The target is the bacterial ribonuclease VapC: MKYLLDTNIVAYIIKKRPLEVLHKLQSLDWTEIAISSIVVAELWYGVEKSQLKEQNKTALEAFLRPFTVLDFDTQAAEAYASIRADLESKGKIIGANDLLISAHALSHGLILVTNNTKEFDRVGGLQIENWITNE

The starting antibody Fv, numbered sequentially along each chain: VH: QVQLQESGPGLVKPSQTLSLTCSFSGFSLSTDKIGVGWIRQPSGKGLEWLAHILWNDDKSYNPSLKSRLTISKDTSKNQVSLKITSVTAADTAVYFCAHLDYKFGKFDYWGQGTLVTVSS VL: DIQMTQSTSSLSASVGDRVTITCRASQSILVYLNWYQQKPGKAVKLLIYYALKLHSGVPSRFSGSGSGTDYTLTISSLQQEDFATYFCQQAFITPYTFGQGTKLEIK

The two are predicted to dock like this:
């Protein structure tokens, strides 16, 4: 297991179907890709708010089918506490869900796949890749 | 090594129930996101998915056959069964069972198939 | 239901030719497309899954491409053993559905 996908990347893949990102995803072994239960919660919230609930539910269920969903466990919670305290001491706090996702990636030693590099770059030790633009 | 083998009656009269059994080895239906599916092919025709059963006992059926299909598994015997009620000549086909990787919806290993003829 | 259409039912080709077989879905299937090979009296073989991934043991002359609704199977240099019928199958939602097949024959 090597990569953790963030919410915006998953939403982008389902909605825009970008050829280059789909090819990257397909070139990997499916066992290398994980999705946080925090990300799953954000994606289902998006479905519940949408005007096309049944269509978006179907697309999300189909997308998630090959990948491992990681539960946010006590090891991730310990990483969260450490990261939060450090960022607060430096005045560099990030969004609450992004902090949980960062901690989850760090606790498993995973590379976070995101297009929001500015926010996540604040998290020390977090490895980040952006599959949408210049890799 | 994954192997599947279908067994069935060969000949069935119209209106009767067709019962098929898939016996397999080299995998377990307790494995996450694994299943067994049934696909049929009338002579000289294409492939039609009928049903599948998953490791967690979730079942899916082709709505074109409605409630005439029943799929079940016996994990202790490494077997999956399919029943089709009220058969007609249209149910004459070669019947395959196949290992299903549900992650990709792919049938990666197939049995040899068994011919079932519905005839008076 | 998602309908899968293989517009060409039969193709004639010679050994060594490059062959392309097409498949169209009635709606987007998010690259959940699989390709199968069938020879008369033989069990069906998986070739390609997830639109472009090669199944274990399949020769590298086979490749897949496409996204959304339009997909292709390519055989880069046809071999004698490749004369068969080829089916696409969508795996996006049940009922899983197959194309009608494309029979590849010796020219």
């Amino acid at each position: 297991m090597k990569y953790l996908l963030d919410t915006n990347i998953v939403a982008y893949i389902i909605k825009k179907r970008p050829l280059e990102v789909l090819h990257k995803l397909q070139s990997l072994d499916w066992t290398e890709i994980a999705i946080s239960s925090i990300v799953v919660a954000e994606l289902w919230y998006g479905v519940e708010k949408s005007q096309l609930k049944e269509q978006n539910k179907t697309a999300l269920e189909a997308f998630l089918r090959p990948f491992t969903v990681l539960d946010f466990d006590t090891q991730a919670a310990e990483a969260y506490a450490s990261i939060r305290a450090d960022l607060e001491s430096k005045g560099k706090i990030i969004g609450a869900n992004d902090l949980l996702i960062s901690a989850h990636a760090l606790s498993h030693g995973l590379i976070l796949v995101t297009n929001n590099t500015k926010e996540f770059d604040r998290v020390g030790g977090l490895q980040i890749e952006n599959w949408i633009t210049n890799e | 090594q994954v192997q599947l083998q279908e067994s069935g009656p060969g000949l069935v009269k119209p209106s009767q129930t067709l019962s098929l059994t898939c016996s397999f080895s080299g995998f377990s239906l307790s494995t996450d996101k694994i299943g067994v599916g049934w696909i049929r092919q009338p002579s000289g025709k294409g492939l039609e998915w009928l049903a599948h059963i998953l490791w967690n006992d979730d079942k899916s059926y082709n709505p074109s056959l409605k409630s005439r299909l029943t799929i079940s598994k016996d994990t202790s015997k490494n077997q999956v069964s399919l029943k089709i009620t009220s058969v007609t000549a249209a149910d004459t086909a070669v019947y395959f069972c196949a290992h299903l990787d549900y992650k990709f919806g792919k049938f990666d290993y197939w049995g040899q198939g068994t011919l079932v003829t519905v005839s008076s | 239901d998602i309908q899968m259409t293989q517009s060409t039912s039969s193709l004639s080709a010679s050994v060594g030719d490059r062959v392309t077989i097409t498949c169209r879905a009635s709606q987007s299937i998010l690259v959940y497309l699989n390709w199968y090979q069938q020879k008369p009296g033989k069990a069906v073989k998986l070739l390609i899954y997830y639109a472009l991934k090669l199944h274990s043991g399949v020769p590298s002359r086979f490749s897949g491409s496409g996204s959304g609704t339009d997909y292709t199977l390519t055989i880069s240099s046809l071999q004698q053993e490749d004369f068969a019928t080829y089916f696409c199958q969508q795996a996006f939602i049940t009922p899983y559905t197959f194309g009608q097949g494309t029979k590849l024959e010796i020219k």

All structures and binding outcomes here are computed predictions, not measurements.

## Heavy-chain Gly105

Heavy-chain Gly105 only grazes the target's Arg65. If my budget covers only mutants that improve binding, does glycine 105 to glutamine qualify?

It doesn't; predicted binding falls below the start's. The model cannot place this mutant reliably, so crowding by the larger side chain is only a guess.

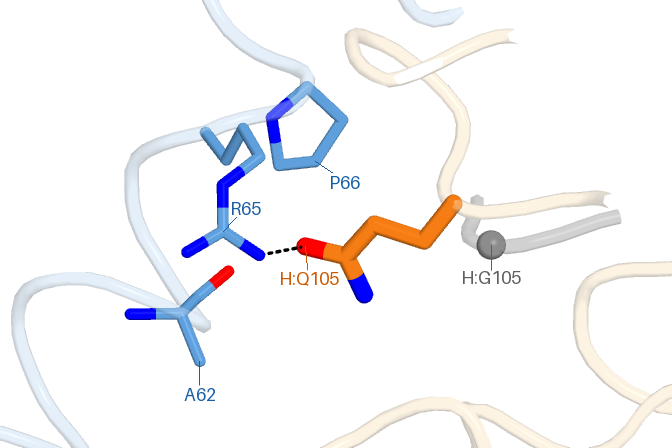
Heavy-chain glycine 105 (gray) to glutamine (orange), with target Ala62, Arg65 and Pro66 in blue. Each close-up shows one of several predicted models, with close polar atoms joined by dashes; the text counts only contacts that most of the models share.

## Light-chain Phe92

Light-chain Phe92 rests against the target's Thr58, Ala59 and Ala62, and its backbone hydrogen-bonds to Arg65. Is phenylalanine 92 to arginine worth pursuing?

No, it is predicted to bind far worse than the start. No dependable structure emerges, but a charged side chain probably suits this largely nonpolar patch of helix poorly.

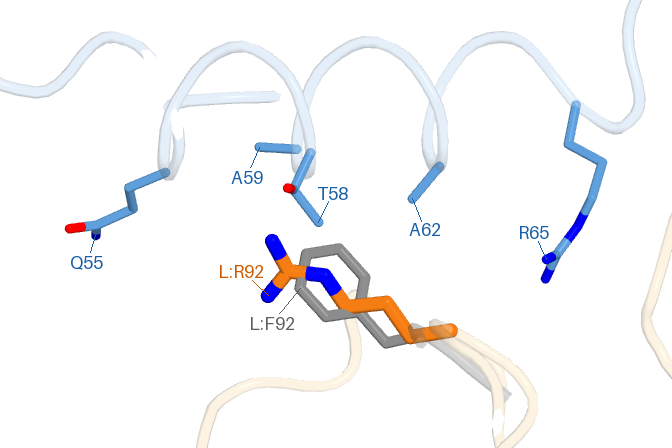
Light-chain phenylalanine 92 to arginine, with target Thr58, Ala59, Ala62 and Arg65.

## Heavy-chain Lys33 and Gly105

Heavy-chain Lys33 hydrogen-bonds to the backbone of target Arg65, the residue that Gly105 brushes. What happens with lysine 33 to aspartate plus glycine 105 to serine?

Predicted binding drops steeply from the start, and the binding geometry is uncertain. Aspartate reverses the charge and cannot donate lysine's hydrogen bond, which may matter, but either change could be responsible.

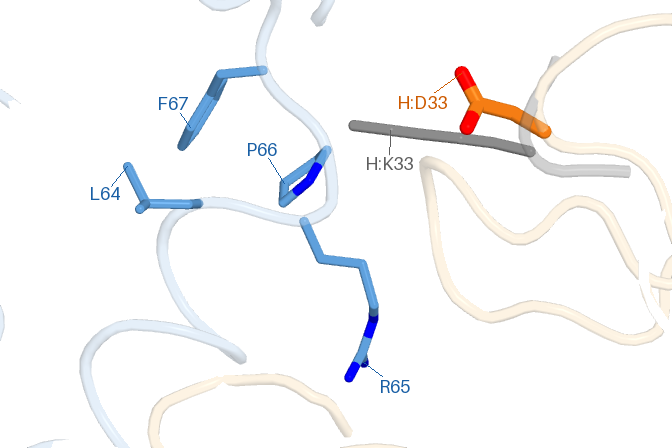
Heavy-chain lysine 33 to aspartate, overlaid on the earlier design's pose, with target Leu64, Arg65, Pro66 and Phe67.

## Heavy-chain Tyr102

Heavy-chain Tyr102 lies against target Arg65 and hydrogen-bonds to it through its own backbone. Is tyrosine 102 to arginine positive, negative or null for affinity?

Negative, by prediction, so the start remains the running best. The new contacts are unresolved, though a positive charge beside target Arg65 plausibly replaces packing with repulsion.

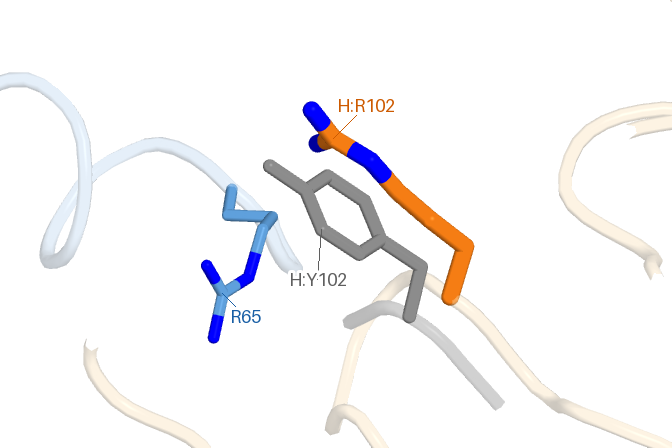
Heavy-chain tyrosine 102 to arginine, with target Arg65.

## Heavy-chain Phe104 and light-chain Phe92

Heavy-chain Phe104 presses on target Trp30 and Pro66, while light-chain Phe92 covers target Thr58, Ala59 and Ala62. If I introduce phenylalanine 104 to isoleucine and phenylalanine 92 to threonine, what happens to binding?

Modelled binding decreases from the start, with no trustworthy placement. Smaller side chains may cover these surfaces less well than rings, although the two effects cannot be separated.

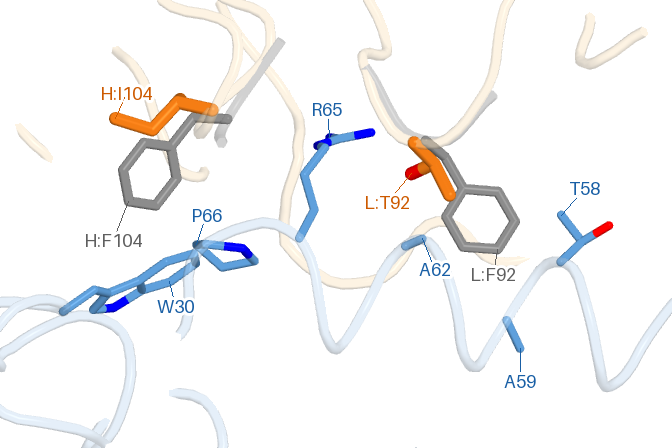
Heavy-chain phenylalanine 104 to isoleucine and light-chain phenylalanine 92 to threonine, with target Trp30, Thr58, Ala59, Ala62 and Pro66.

## Light-chain Leu52

Light-chain Leu52 leans on target Gln26. On a budget reserved for better binders, does leucine 52 to threonine make the cut?

It does; predicted binding rises, and this mutant becomes the running best. Thr52 only skims Gln26. Elsewhere in the light chain, Ile93 gains contact with target Thr58, while Leu30 leaves target Arg17, Lys53 stops packing against Gln26, and Phe92 loses its backbone bond to target Arg65. These shifts do not readily explain the gain.

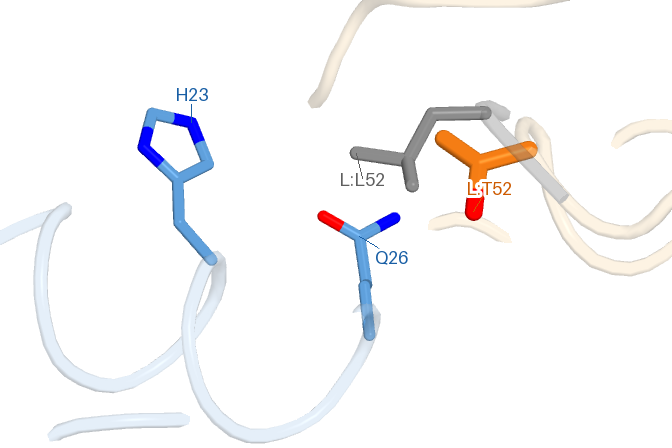
Light-chain leucine 52 to threonine, with target His23 and Gln26.

## Light-chain Phe92 and Ile93

Light-chain Phe92 still covers target Thr58, Ala59 and Ala62, and its neighbor Ile93 touches Thr58. Is phenylalanine 92 to arginine with isoleucine 93 to valine worth following up?

No, it is expected to bind far worse than the running best, and its position on the target is unclear. Arginine is the likelier cause, since it produces a similar drop alone.

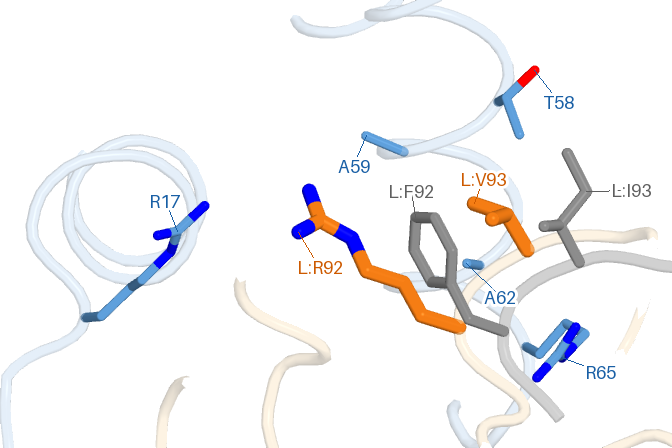
Light-chain phenylalanine 92 to arginine and isoleucine 93 to valine, with target Arg17, Thr58, Ala59 and Ala62.

## Light-chain Lys53 and Phe92

Light-chain Lys53 hydrogen-bonds to the target backbone at Gln26 and Leu28, and light-chain Phe92 sits on its helical patch. How does binding respond to lysine 53 to histidine plus phenylalanine 92 to tyrosine?

It is predicted to stay about level, so neither change is kept. His53 retains the Leu28 bond and now packs against Gln26 instead of bonding to it. Tyr92 keeps phenylalanine's contacts, suggesting that either aromatic ring can serve.

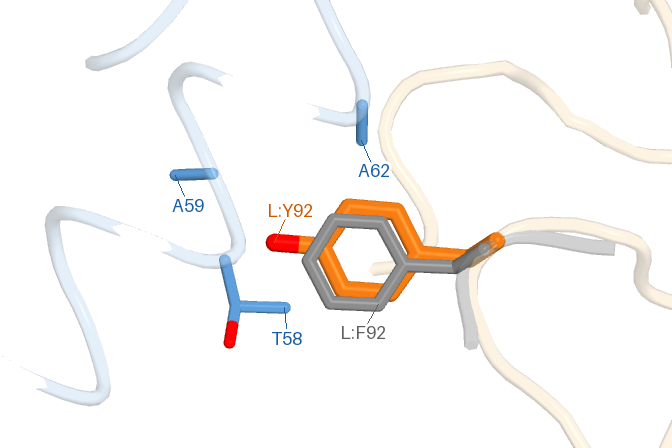
Light-chain phenylalanine 92 to tyrosine, with target Thr58, Ala59 and Ala62.

## Light-chain Lys53

Given those bonds to target Gln26 and Leu28, does light-chain lysine 53 to arginine rate as positive, negative or null?

Most likely negative: computed binding is below the running best's. Arg53 keeps the Leu28 bond but loses the one to Gln26. Histidine loses it too, but may compensate with packing that arginine lacks.

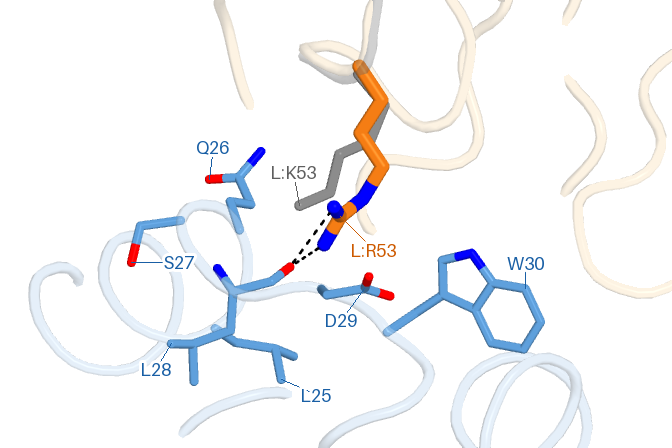
Light-chain lysine 53 to arginine, with target Gln26, Leu28 and Trp30.

## Heavy-chain Lys103

Heavy-chain Lys103 lies along target Trp30 and Pro66. Suppose I introduce lysine 103 to arginine: what happens to binding?

Predicted binding increases, and the change joins light-chain Thr52 in the running best. Arg103 preserves the packing, and its backbone gains a hydrogen bond to target Arg65, perhaps because the loop sits more snugly.

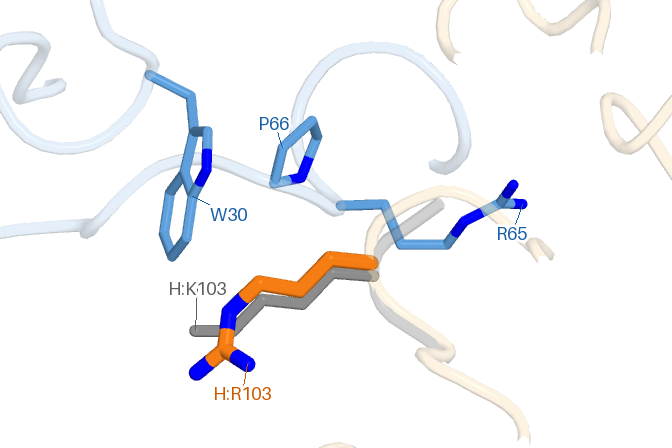
Heavy-chain lysine 103 to arginine, with target Trp30, Arg65 and Pro66.

## Light-chain Tyr32

Light-chain Tyr32 touches target Ala62 and Arg65 and hydrogen-bonds to the Ala62 backbone. If I can afford only improvements, does tyrosine 32 to phenylalanine qualify?

It qualifies; modelled binding goes up, and the change is carried forward. The hydrogen bond disappears, but the ring now also reaches target Phe63 and Pro66. Losing the hydroxyl probably lets it settle into this hydrophobic patch.

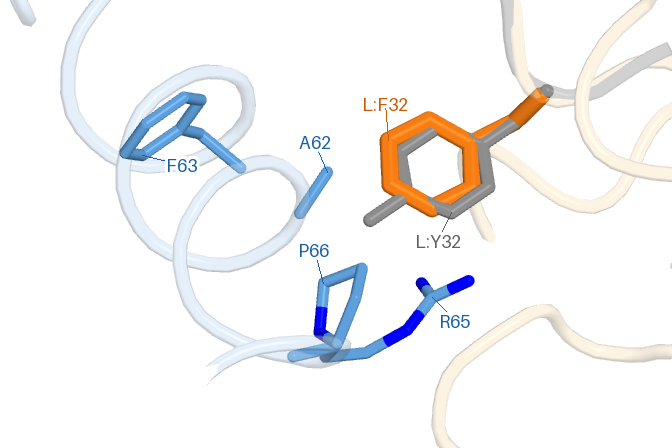
Light-chain tyrosine 32 to phenylalanine, with target Ala62, Phe63, Arg65 and Pro66.

## Light-chain Phe32

Light-chain Phe32 now contacts target Ala62, Phe63, Arg65 and Pro66. Does phenylalanine 32 to valine merit pursuing?

No, predicted binding is far weaker than the running best's. Val32 scarcely reaches Ala62 and Arg65, and light-chain Leu30 loses Phe63. Target Trp30 gains light-chain Tyr50 and Lys53 as partners but loses heavy-chain Arg103. Valine seems too short to fill the ring's space.

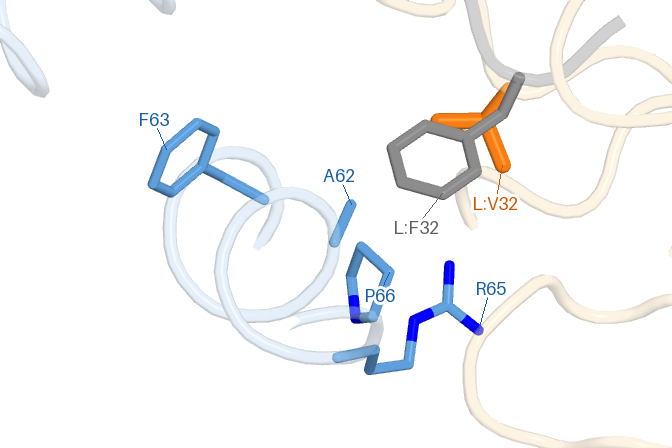
Light-chain phenylalanine 32 to valine, with target Ala62, Phe63, Arg65 and Pro66.

## Light-chain Thr52

In the running best, light-chain Thr52 now hydrogen-bonds to target Gln26. What happens to binding with threonine 52 to lysine?

In the model it stays about the same, and threonine remains. Lys52 packs against Gln26 instead, so the hydrogen bond appears dispensable. This position may simply prefer polar residues to leucine.

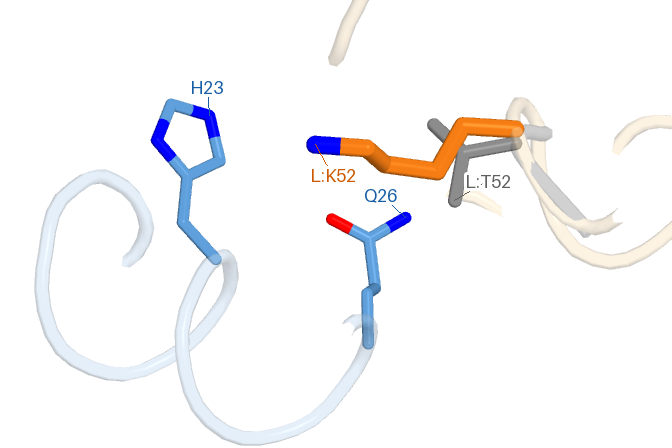
Light-chain threonine 52 to lysine, with target His23 and Gln26.

## Light-chain Tyr50 and Ile93

Light-chain Tyr50 rests on target Gln26 and bonds to it through its own backbone, while light-chain Ile93 meets target Thr58. Is tyrosine 50 to valine with isoleucine 93 to asparagine positive, negative or null?

Positive, the prediction says, and both changes enter the running best. Val50 keeps the backbone bond and packs against target Trp30, while Asn93 still meets Thr58. Light-chain Val31 and Lys53 gain packing with Gln26 and Trp30 respectively. Heavy-chain Arg103 loses its packing with target Trp30 and Arg65, as does light-chain Leu30 with target Phe63. The light chain may fit better around Trp30, but neither change can be credited alone.

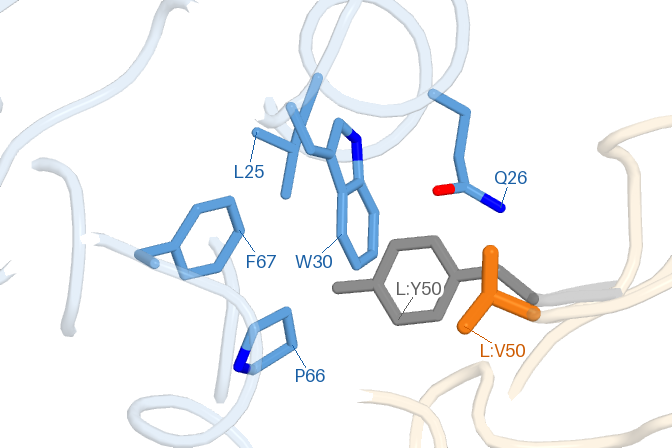
Light-chain tyrosine 50 to valine, with target Leu25, Gln26 and Trp30.

## Heavy-chain Arg103

Heavy-chain Arg103 now makes only glancing contact with target Arg65 and Pro66. If I change arginine 103 to lysine, what does binding do?

Predicted binding holds roughly steady, so arginine stays. Lys103 packs against Pro66, while heavy-chain Tyr102 and light-chain Phe92 lose their backbone bonds to Arg65. Arginine's earlier advantage may depend on contacts that have since loosened.

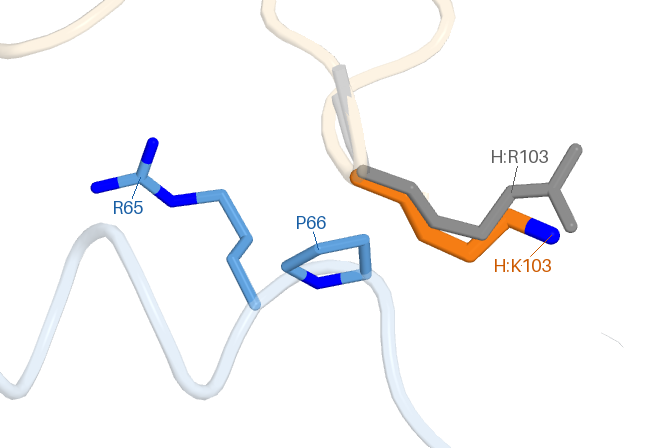
Heavy-chain arginine 103 to lysine, with target Arg65 and Pro66.

## Light-chain Val50

Light-chain Val50 sits against target Trp30, and its backbone bonds to target Gln26. Does valine 50 to glutamate earn a place in a budget limited to gains?

It doesn't; computed binding falls far below the running best's. Glu50 makes no lasting contact with the target, and light-chain Thr52 loses its bond to Gln26. Burying a charge beside Trp30 is probably too costly.

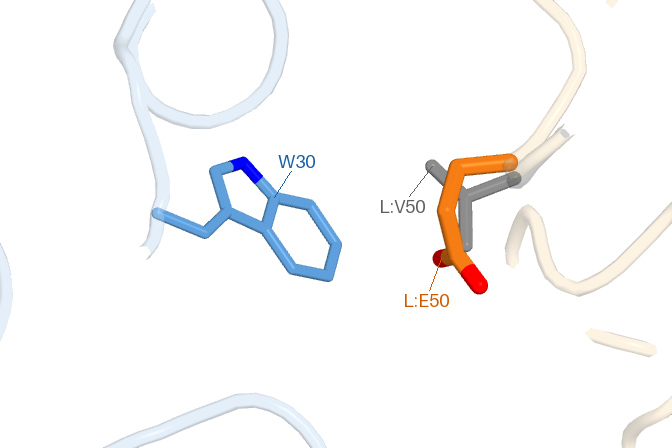
Light-chain valine 50 to glutamate, with target Trp30.

## Which design ranks highest?

The best combines heavy-chain Arg103 with light-chain Phe32, Val50, Thr52 and Asn93. It is predicted to bind far better than the start, with a confidently modelled interface.

Its sequence: VH: QVQLQESGPGLVKPSQTLSLTCSFSGFSLSTDKIGVGWIRQPSGKGLEWLAHILWNDDKSYNPSLKSRLTISKDTSKNQVSLKITSVTAADTAVYFCAHLDYRFGKFDYWGQGTLVTVSS VL: DIQMTQSTSSLSASVGDRVTITCRASQSILVFLNWYQQKPGKAVKLLIYVATKLHSGVPSRFSGSGSGTDYTLTISSLQQEDFATYFCQQAFNTPYTFGQGTKLEIK

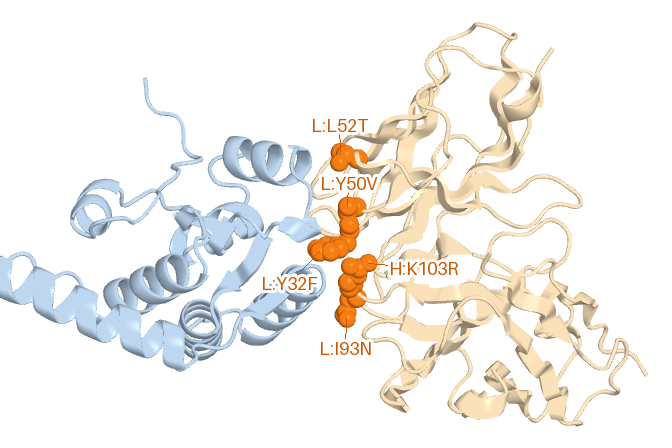
The whole final complex, with the target pale blue, the binder pale orange and side chains that differ from the start as orange spheres.

## What does VapC want from a binder?

The predictions favor aromatic rings on the target's nonpolar patches. Light-chain position 32 does best with phenylalanine against target Ala62, Phe63 and Pro66, and light-chain position 92 appears to accept phenylalanine or tyrosine over target Thr58, Ala59 and Ala62. Heavy-chain Phe104 and the compact light-chain Val50 cover target Trp30, though the preferences over isoleucine and tyrosine, respectively, come from paired changes.

Around this core, the models favor hydrogen bonds from light-chain Lys53 to the target backbone at Gln26 and Leu28, and a polar residue at light-chain position 52. Target Arg65 is held by the backbones of heavy-chain Tyr102 and light-chain Ala91 and Phe92. At heavy-chain position 103, arginine matches or beats lysine, depending on its surroundings.

The predictions argue most strongly against light-chain Val32, Glu50 and Arg92, and heavy-chain Asp33 paired with Ser105. They also disfavor light-chain Arg53 and heavy-chain Arg102 and Gln105.